User: What is the target?

Reply: It is a BLUF domain-containing protein from Gemmatimonadaceae, possibly just one domain of it. The binding effects described here come from predictions based on computed structures; neither structures nor outcomes are measured.

User: Here are the sequences.

Target: MTYSILVGIMAHAQTKNTARGITGILCYGSGQFLQALEGERDAVNALYHEIAADARHGSCQLMAVEEIAQRAFPEWTMKVVNWEDGDSARRRAMLEADTGLSVFSPQDMAAAHAATFLEHLAEMERELGS

Starting 77-residue minibinder: SDPAEERIRAIARARRWSERQQERFLALFRRWRRERGLSGEDDVERFLREVVPLRRLLRARPDDEERGLRRLLGLPQ

Structure prediction before any mutation:
């Protein structure tokens, strides 16, 4: 996926998610995606149904639905992290600590471990940027 | 003691939130209620429906990275 295409996708998503009050983080690598969506109940459910409807034969899976005391990713209308583009040693150590996995593989994560992993990834991303 | 606040505390405990999260949740309910001048017993159900954030956690393994990203962001293909 080219940088130009990614920038266009992110601009469109930011506009749409701002209008809906959706925040979150998405991490991808090795053909696998892991995402947390946060927001008002009706807005999050509406977006999920759009995603699910577009996946008639896809491998998209809901891992968890929960009411939360406060948003974990309030500053991002969607933070997108390419797993391959960061500090690989620090990222691998965090992945192993949070999930027990040696490679980024959301298909092999328990839901609670995936949630913890995304929150810690968000903290790492906050340290690198503002 | 206020029955609505006791329900809010019970909800937070049932969801196994930390003590600090439980305190923030109750504070959020009190603020929301005060700002709207509310005092009814049905305020808890309204608060849960209208104010409390929902999280959905998803994973995917699409054949195409660009299509996968568009899909998970709810964008057209």
């Amino acid at each position: 996926m080219t940088y130009s295409i990614l920038v266009g996708i992110m601009a469109h998503a930011q506009t749409k998610n701002t209008a809906r009050g959706i925040t979150g983080i998405l991490c991808y690598g090795s053909g696998q995606f892991l995402q947390a969506l946060e927001g008002e109940r009706d807005a999050v459910n509406a977006l999920y149904h759009e995603i699910a409807a577009d996946a008639r034969h896809g491998s998209c899976q809901l891992m968890a639905v929960e009411e939360i005391a406060q948003r974990a990713f309030p500053e991002w209308t969607m933070k997108v992290v390419n797993w391959e583009d960061g500090d690989s040693a620090r990222r691998r150590a965090m992945l192993e600590a949070d999930t027990g996995l040696s490679v980024f593989s959301p298909q092999d994560m328990a839901a609670a471990h995936a949630a913890t992993f995304l929150e810690h990834l968000a903290e790492m991303e906050r340290e690198l940027g503002s | 003691s206020d029955p609505a606040e006791e329900r809010i505390r019970a909800i937070a405990r049932a969801r196994r939130w930390s003590e600090r999260q439980q305190e923030r949740f109750l504070a959020l309910f009190r603020r929301w209620r005060r700002e709207r001048g509310l005092s009814g017993e049905d305020d808890v159900e309204r608060f849960l429906r209208e104010v409390v954030p929902l999280r959905r956690l998803l994973r995917a393994r699409p054949d195409d990275e660009e299509r996968g990203l568009r899909r998970l962001l709810g964008l057209p293909q």

Where is the site?

Reply: It covers the target's strands and neighbouring helices. Binder residues 53–60 form a strand whose backbone hydrogen-bonds to target segments F33–G39 and Q61–I68. The binder's last helix and tail lie near target I9, A13 and F33, while its first two helices approach target E67–Q70.

User: Take L58E with R59E. In the binder's strand, L58 rests against target Y48, I51 and L62, and R59 hydrogen-bonds to target Q61 and the backbone around P106. What happens?

Reply: The modelled interface deteriorates sharply, leaving no reliable placement for the binder. Adjacent negative charges probably suit this partly hydrophobic stretch poorly. The starting design remains the current lead.

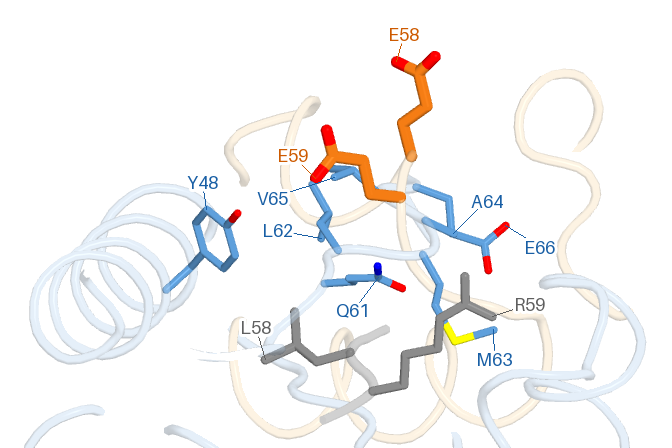
L58E and R59E overlaid on the earlier pose near target Y48, Q61 and L62, with old side chains gray, new ones orange and target residues blue. Only one of the repeated predictions is pictured each time, with dashes for its possible hydrogen bonds; some don't hold up in repeat predictions, and the text doesn't count them.

User: What about P53W, A60V and R61H? P53 and A60 bracket the strand, touching target I68 and R71, and F33 and C60, respectively. Loop residue R61 meets target Q32 and Q107.

Reply: Computed binding goes down steeply. W53 adds target G39 and V60 keeps the same partners, but H61 leaves target Q107 for a backbone bond with target S59. Binder R15 also loses its salt bridge to target E67. Bulkier strand ends may shift the fit.

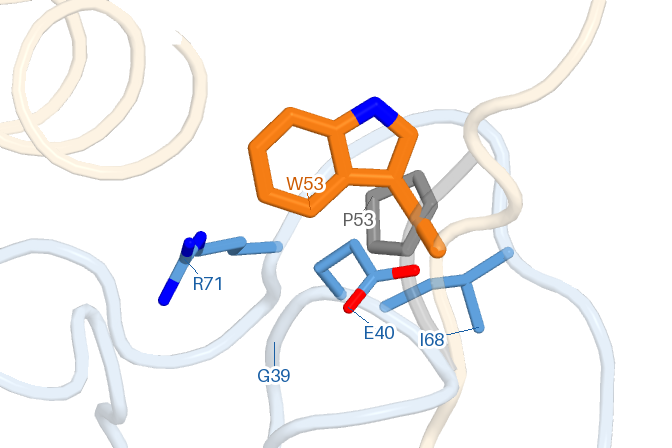
P53W beside target G39, I68 and R71.

User: How do V51G and L72I fare? V51, just before the strand, has no lasting target contact. L72, in the last helix, touches target L26 and F33 and bonds to Q35 through its backbone.

Reply: The modelled interface improves, and this mutant becomes the current lead. I72 lies against target L26, F33, Q35 and C60, while G51 makes no stable contact. Isoleucine's branching may fit this spot better, or glycine may ease the turn into the strand; the effects cannot be separated.

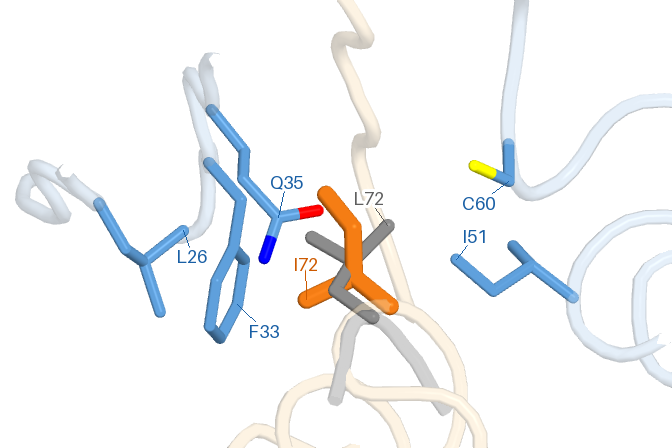
L72I among target L26, F33, Q35 and C60.

User: And R15K, R56L and L57V? R15, in the first helix, forms a salt bridge with target E67. In the strand, R56 lies along target V44, Y48, L62 and V65 and hydrogen-bonds to N45; L57 touches target A36, A64 and A115.

Reply: The swaps are predicted to be tolerated, with little change, and are not kept. K15 preserves the bridge, and V57 sits against target M63 and A64. L56 gives up target N45 but retains the hydrophobic partners and adds L37, suggesting that leucine can replace arginine's greasy stem.

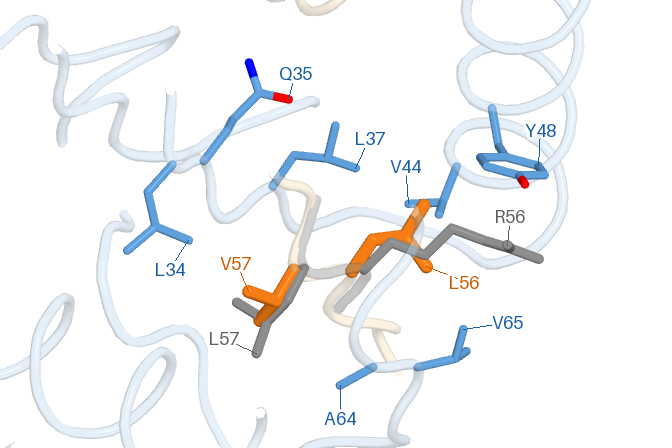
R56L and L57V near target L37, V44, Y48 and A64.

User: What do R49E and R71Y do? R49, in the third helix, only grazes target R41, and R71, in the last, leans on target D54.

Reply: This mutant is predicted to bind far more weakly, in a different pose. E49 has no lasting contact, and Y71 occupies the patch around target V44, Y48 and L62 where binder R56 sits in the current lead. An exposed aromatic ring may encourage that competing arrangement.

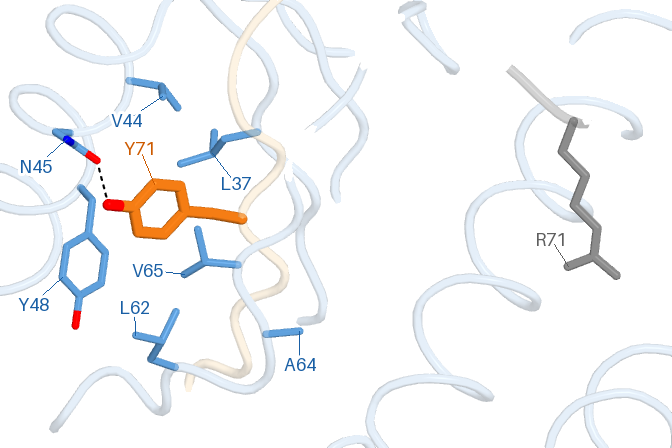
R71Y near target V44, Y48 and L62, with the old binder overlaid on the new pose.

User: Consider L58Q, R59N and P76K. L58 contacts target Y48, I51, C60 and L62, R59 reaches target Q61, M63, P106 and Q107, and tail residue P76 touches target H12.

Reply: They are predicted to diminish binding greatly, and no dependable pose emerges. Glutamine may fit the hydrophobic patch badly, or losing proline may loosen the tail, but there are no contacts to settle it.

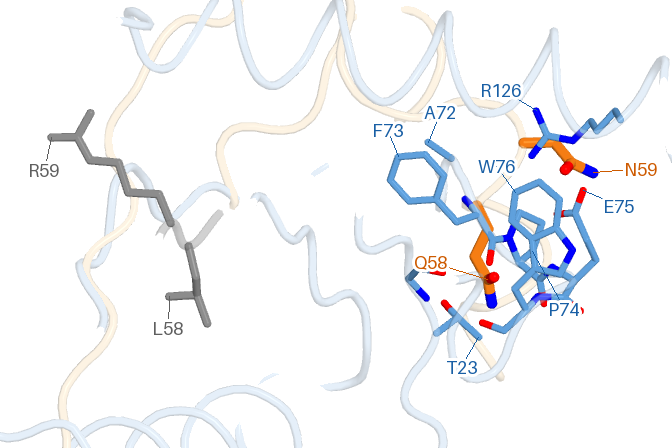
L58Q and R59N overlaid on the earlier pose, with target F73, P74 and W76.

User: What if R15K and L57V come with L28V? R15 pairs with target E67, L57 touches target A36, A64 and A115, and L28, in the second helix, brushes target A69.

Reply: Computed binding goes up, making this the current lead. K15 keeps the salt bridge, V57 rests on target M63 and A64, and binder L69 gains target M10. The neutral mutant sharing these two swaps has R56L instead of L28V, so valine at 28, retaining R56, or both may matter. V28 still only brushes target A69, so its contacts offer no explanation.

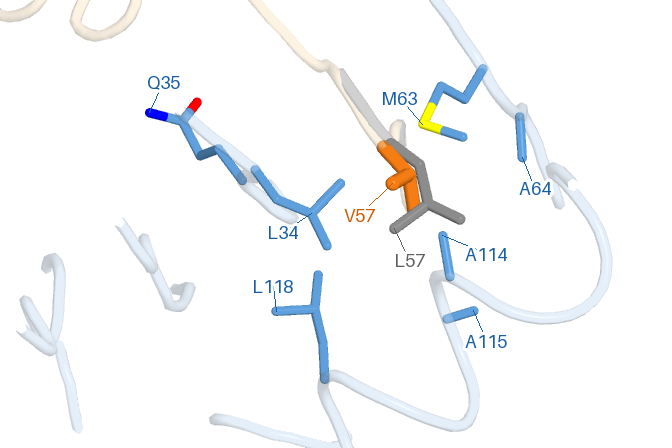
L57V near target M63, A64 and A115.

User: How about R49A, R59K and L75F? R49 skims target R41 and D42, R59 bonds to target Q61, P106 and Q107, and tail residue L75 nestles against target I9, H12 and A13.

Reply: The combination is predicted to be severely damaging, with no trustworthy pose. Phenylalanine could be too bulky against that target helix, though the other swaps may contribute.

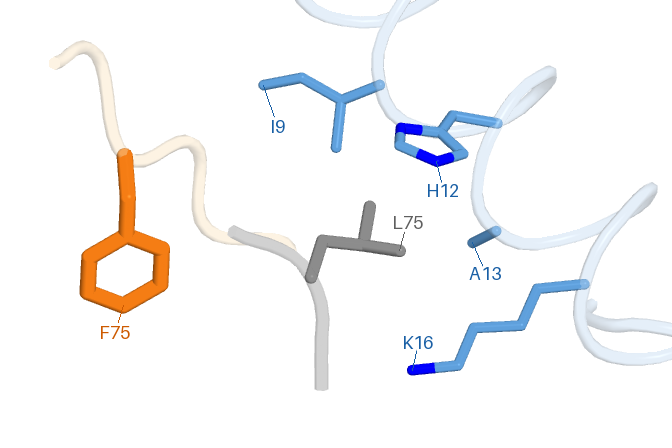
L75F overlaid on the earlier pose beside target I9, H12 and A13.

User: And E50T, R59M and I72F? E50, in the third helix, bonds to the backbone of target R41 and D42, close to D42's like charge. R59 bonds to target Q61, P106 and Q107, and I72 touches target F33, Q35 and C60.

Reply: Computed binding is about level, so the current lead stays. T50 keeps the backbone bonds without the repulsion, and F72 adds target I51. M59 loses arginine's side-chain hydrogen bonds but still lies against target M63, P106 and Q107. Those bonds seem dispensable here, unless the other swaps compensate.

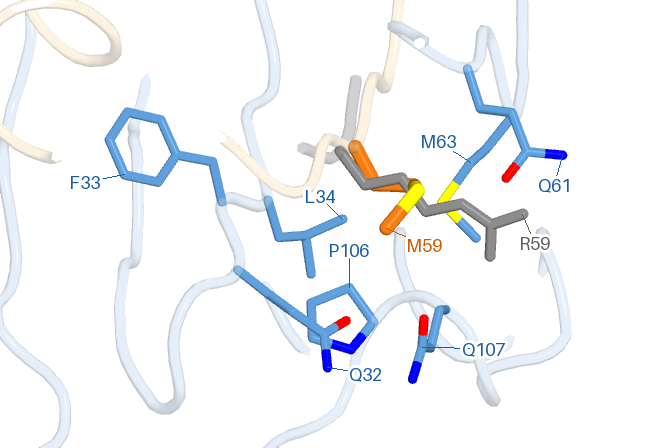
R59M beside target Q61, M63, P106 and Q107.

User: What comes of L58F, E66R and L73I? L58 sits against target Y48, I51 and L62. In the last helix, E66 touches target I5, and L73 meets target M10 and A13.

Reply: Computed binding goes down drastically, and the binder has no well-defined position. Crowding by the ring, charge reversal or branching in the helix could each be responsible.

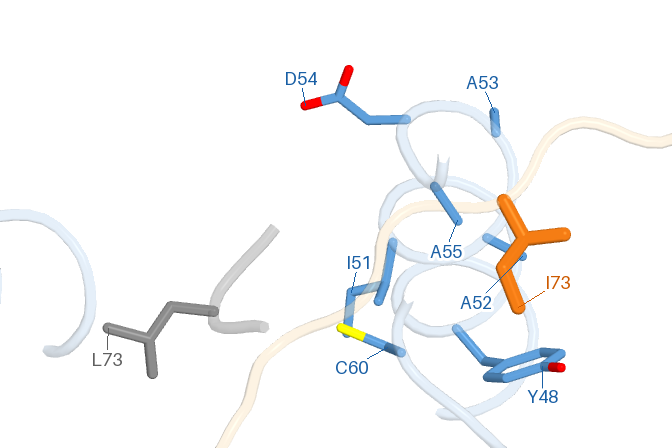
L73I overlaid on the earlier pose, with target Y48, I51 and D54.

User: Take P53I, A60S and E66L. P53 contacts target I68, A60 contacts target F33 and C60, and E66 contacts target I5.

Reply: The modelled interface deteriorates markedly. I53 adds target G39 and R71, S60 keeps its partners, and L66 meets target M1, L6, I9 and F33. However, binder L58 slips off target I51 and L62, and binder L54 off target V44. New peripheral contacts may come at the expense of the strand's seating.

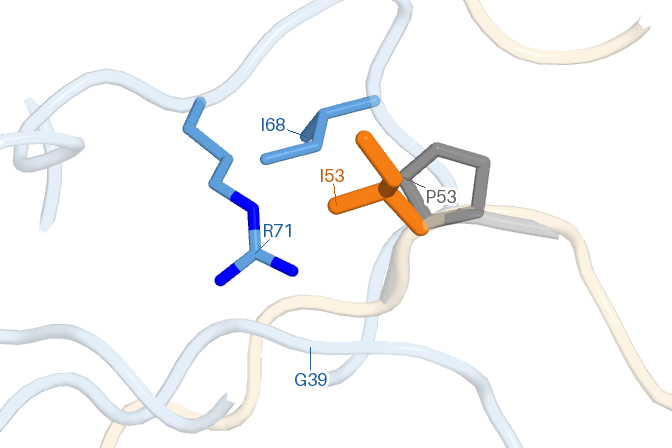
P53I beside target G39, I68 and R71.

User: What about R70Q and Q77T? R70, in the last helix, rests on target I9, while terminal Q77 has no regular partner.

Reply: Computed binding is essentially unchanged, and neither swap is carried forward. Q70 in the binder still touches target I9, and T77 just grazes target D54. The I9 contact apparently needs no positive charge.

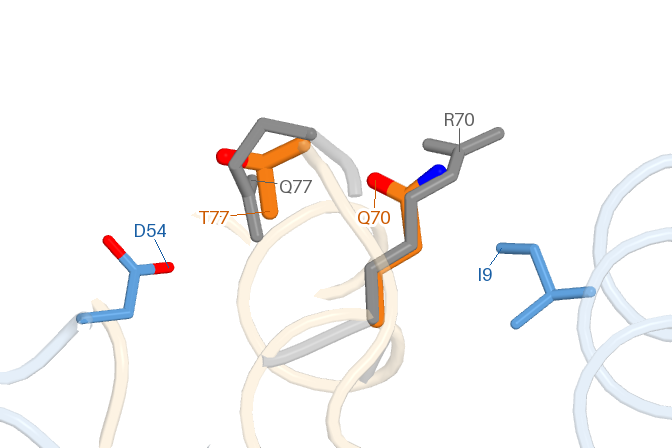
R70Q and Q77T with target I9 and D54.

User: And R61K with L75M? R61 touches target Q32 and Q107, and L75 touches target I9, H12 and A13.

Reply: Much weaker binding is predicted. K61 trades its partners for a backbone bond to target S59, as H61 does, and M75 has no sustained contact. Losing both holds probably outweighs the chemical similarity of the replacements.

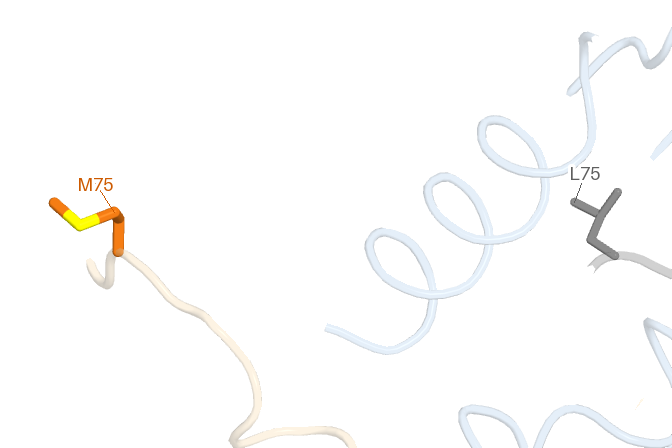
L75M, with the old binder overlaid on the new pose and no target residue close enough to draw.

User: How do W17L and R56V fare? W17, in the first loop, covers target E67, I68 and A69. R56 spans target V44, Y48, L62 and V65 and bonds to N45.

Reply: They are predicted to diminish binding substantially. L17 retains only target A69, V56 misses target Y48 and N45, and binder K15 loses its salt bridge. Since L56 reaches Y48 and is tolerated, valine may be too short, though losing tryptophan's broad ring could matter as much.

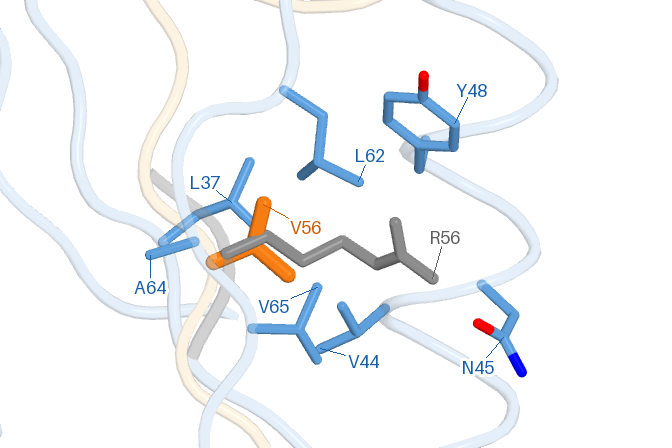
R56V near target V44, N45, Y48 and L62.

User: Consider E65Q, L73I and L75M. E65, in the last helix, contacts target M1, Y28 and F33. L73 meets target M10 and A13, and L75 meets target I9, H12 and A13.

Reply: The modelled interface deteriorates so much that no pose is credible. L73I and L75M each appear in another poorly ranked mutant, hinting that this target helix prefers leucine's shape, but neither is tested alone.

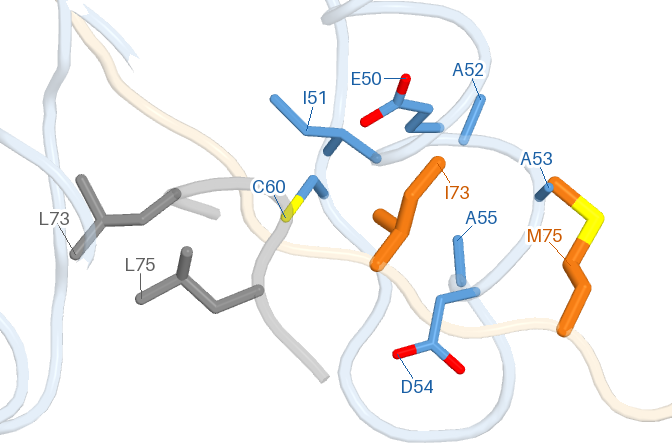
L73I and L75M overlaid on the earlier pose, with target I51, D54 and C60.

User: What happens with L58S, R59N and E65L? L58 touches target Y48, I51 and L62; R59 touches target Q61, M63, P106 and Q107; E65 touches target M1, Y28 and F33.

Reply: This mutant is predicted to bind about as tightly as the current lead, which stays. S58 and N59 keep their backbone bonds, although S58 loses the hydrophobic contacts and N59 lies only against target M63 and P106. L65 keeps glutamate's partners and may compensate by suiting them better. So R59N need not explain the L58Q mutant's predicted decline, and position 58 may accept a small side chain more readily than a larger polar or aromatic one.

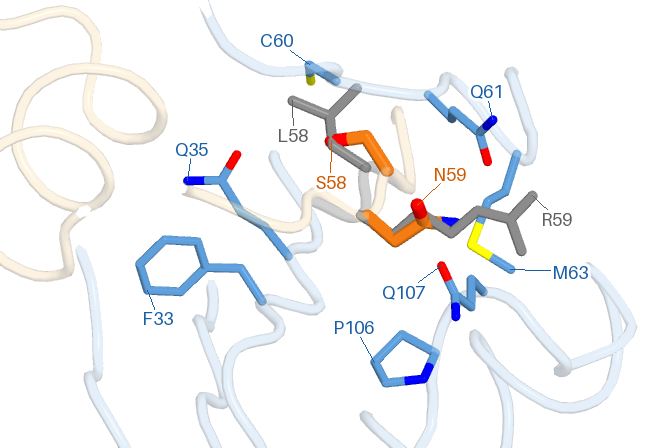
L58S and R59N near target Q35, Q61, M63 and P106.

User: And F25E with E66L? F25, in the second helix, rests on target A69, and E66 on target I5.

Reply: A large loss of binding is predicted. L66 touches target M1 and I5, but E25 loses contact. Binder K15, W17 and Q21 also lose contacts with target E67, I68 and A69, respectively. Replacing a ring with a charge may unsettle that flank, although E66L also appears in another poorly ranked mutant.

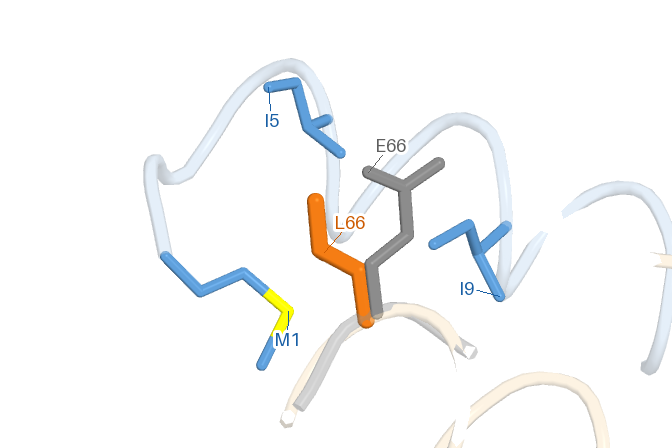
E66L beside target M1, I5 and I9.

User: What about K15D, G51H and V52Y? K15 pairs with target E67, and G51 skims target E40 and R41. Loop residue V52 touches target E67 and bonds to the backbone of R41.

Reply: Computed binding goes down heavily. D15 loses the salt bridge, H51 still only skims the surface, and Y52 abandons its partners for target A69. Binder R24 also lets go of target Q70. Charge repulsion and a crowded strand entrance are plausible causes.

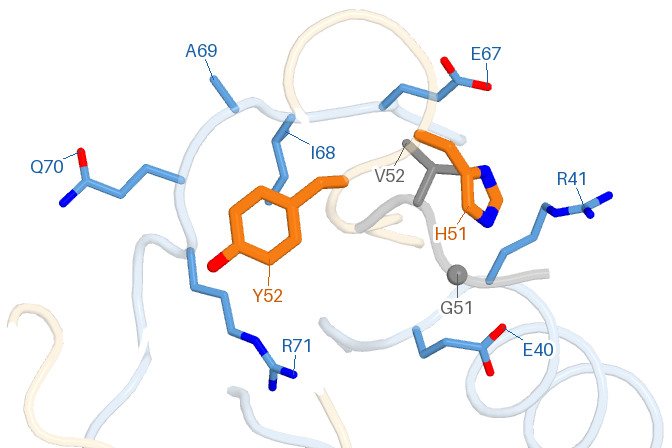
G51H and V52Y near target E40, R41, E67 and A69.

User: Which design is best overall?

Reply: The one carrying R15K, L28V, V51G, L57V and L72I. It is predicted to bind far more tightly than the start, with a confidently modelled interface.

Its sequence: SDPAEERIRAIARAKRWSERQQERFLAVFRRWRRERGLSGEDDVERFLREGVPLRRVLRARPDDEERGLRRILGLPQ

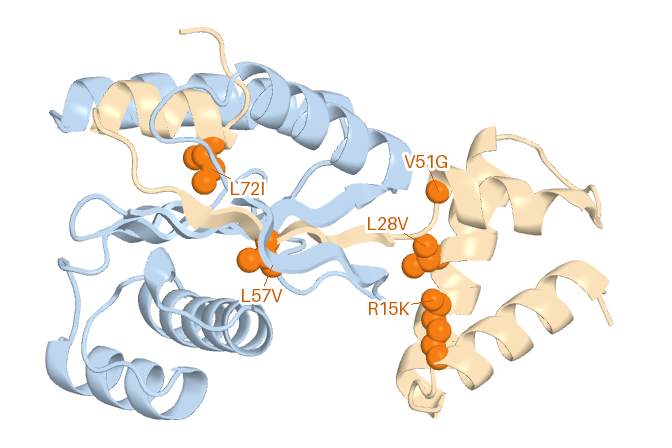
The final complex, with the target pale blue, the binder pale orange and side chains that differ from the start as orange spheres.

User: So what does this target want from a binder?

Reply: The predictions favor a strand at binder positions 53–60, backbone-bonded to both target segments. It carries R55 against acidic target E38, E66 and E119, arginine or leucine at 56 to reach target Y48, and valine at 57. Leucine at 58 and arginine at 59 fit, although serine and asparagine are tolerated there alongside binder L65.

On one flank, they favor a positive charge at binder 15 facing target E67, and aromatic rings at 17 and 25 near target A69. On the other, they favor binder R61 by target Q107, a hydrophobic residue at 72 against target F33, and leucines at 69, 73 and 75 along the target's first helix.

They disfavor paired acids at binder 58 and 59, extra bulk at 51–53, tyrosine at 71, and replacing E66 or L75. Every swap comes with others, so these preferences for individual positions remain inferences.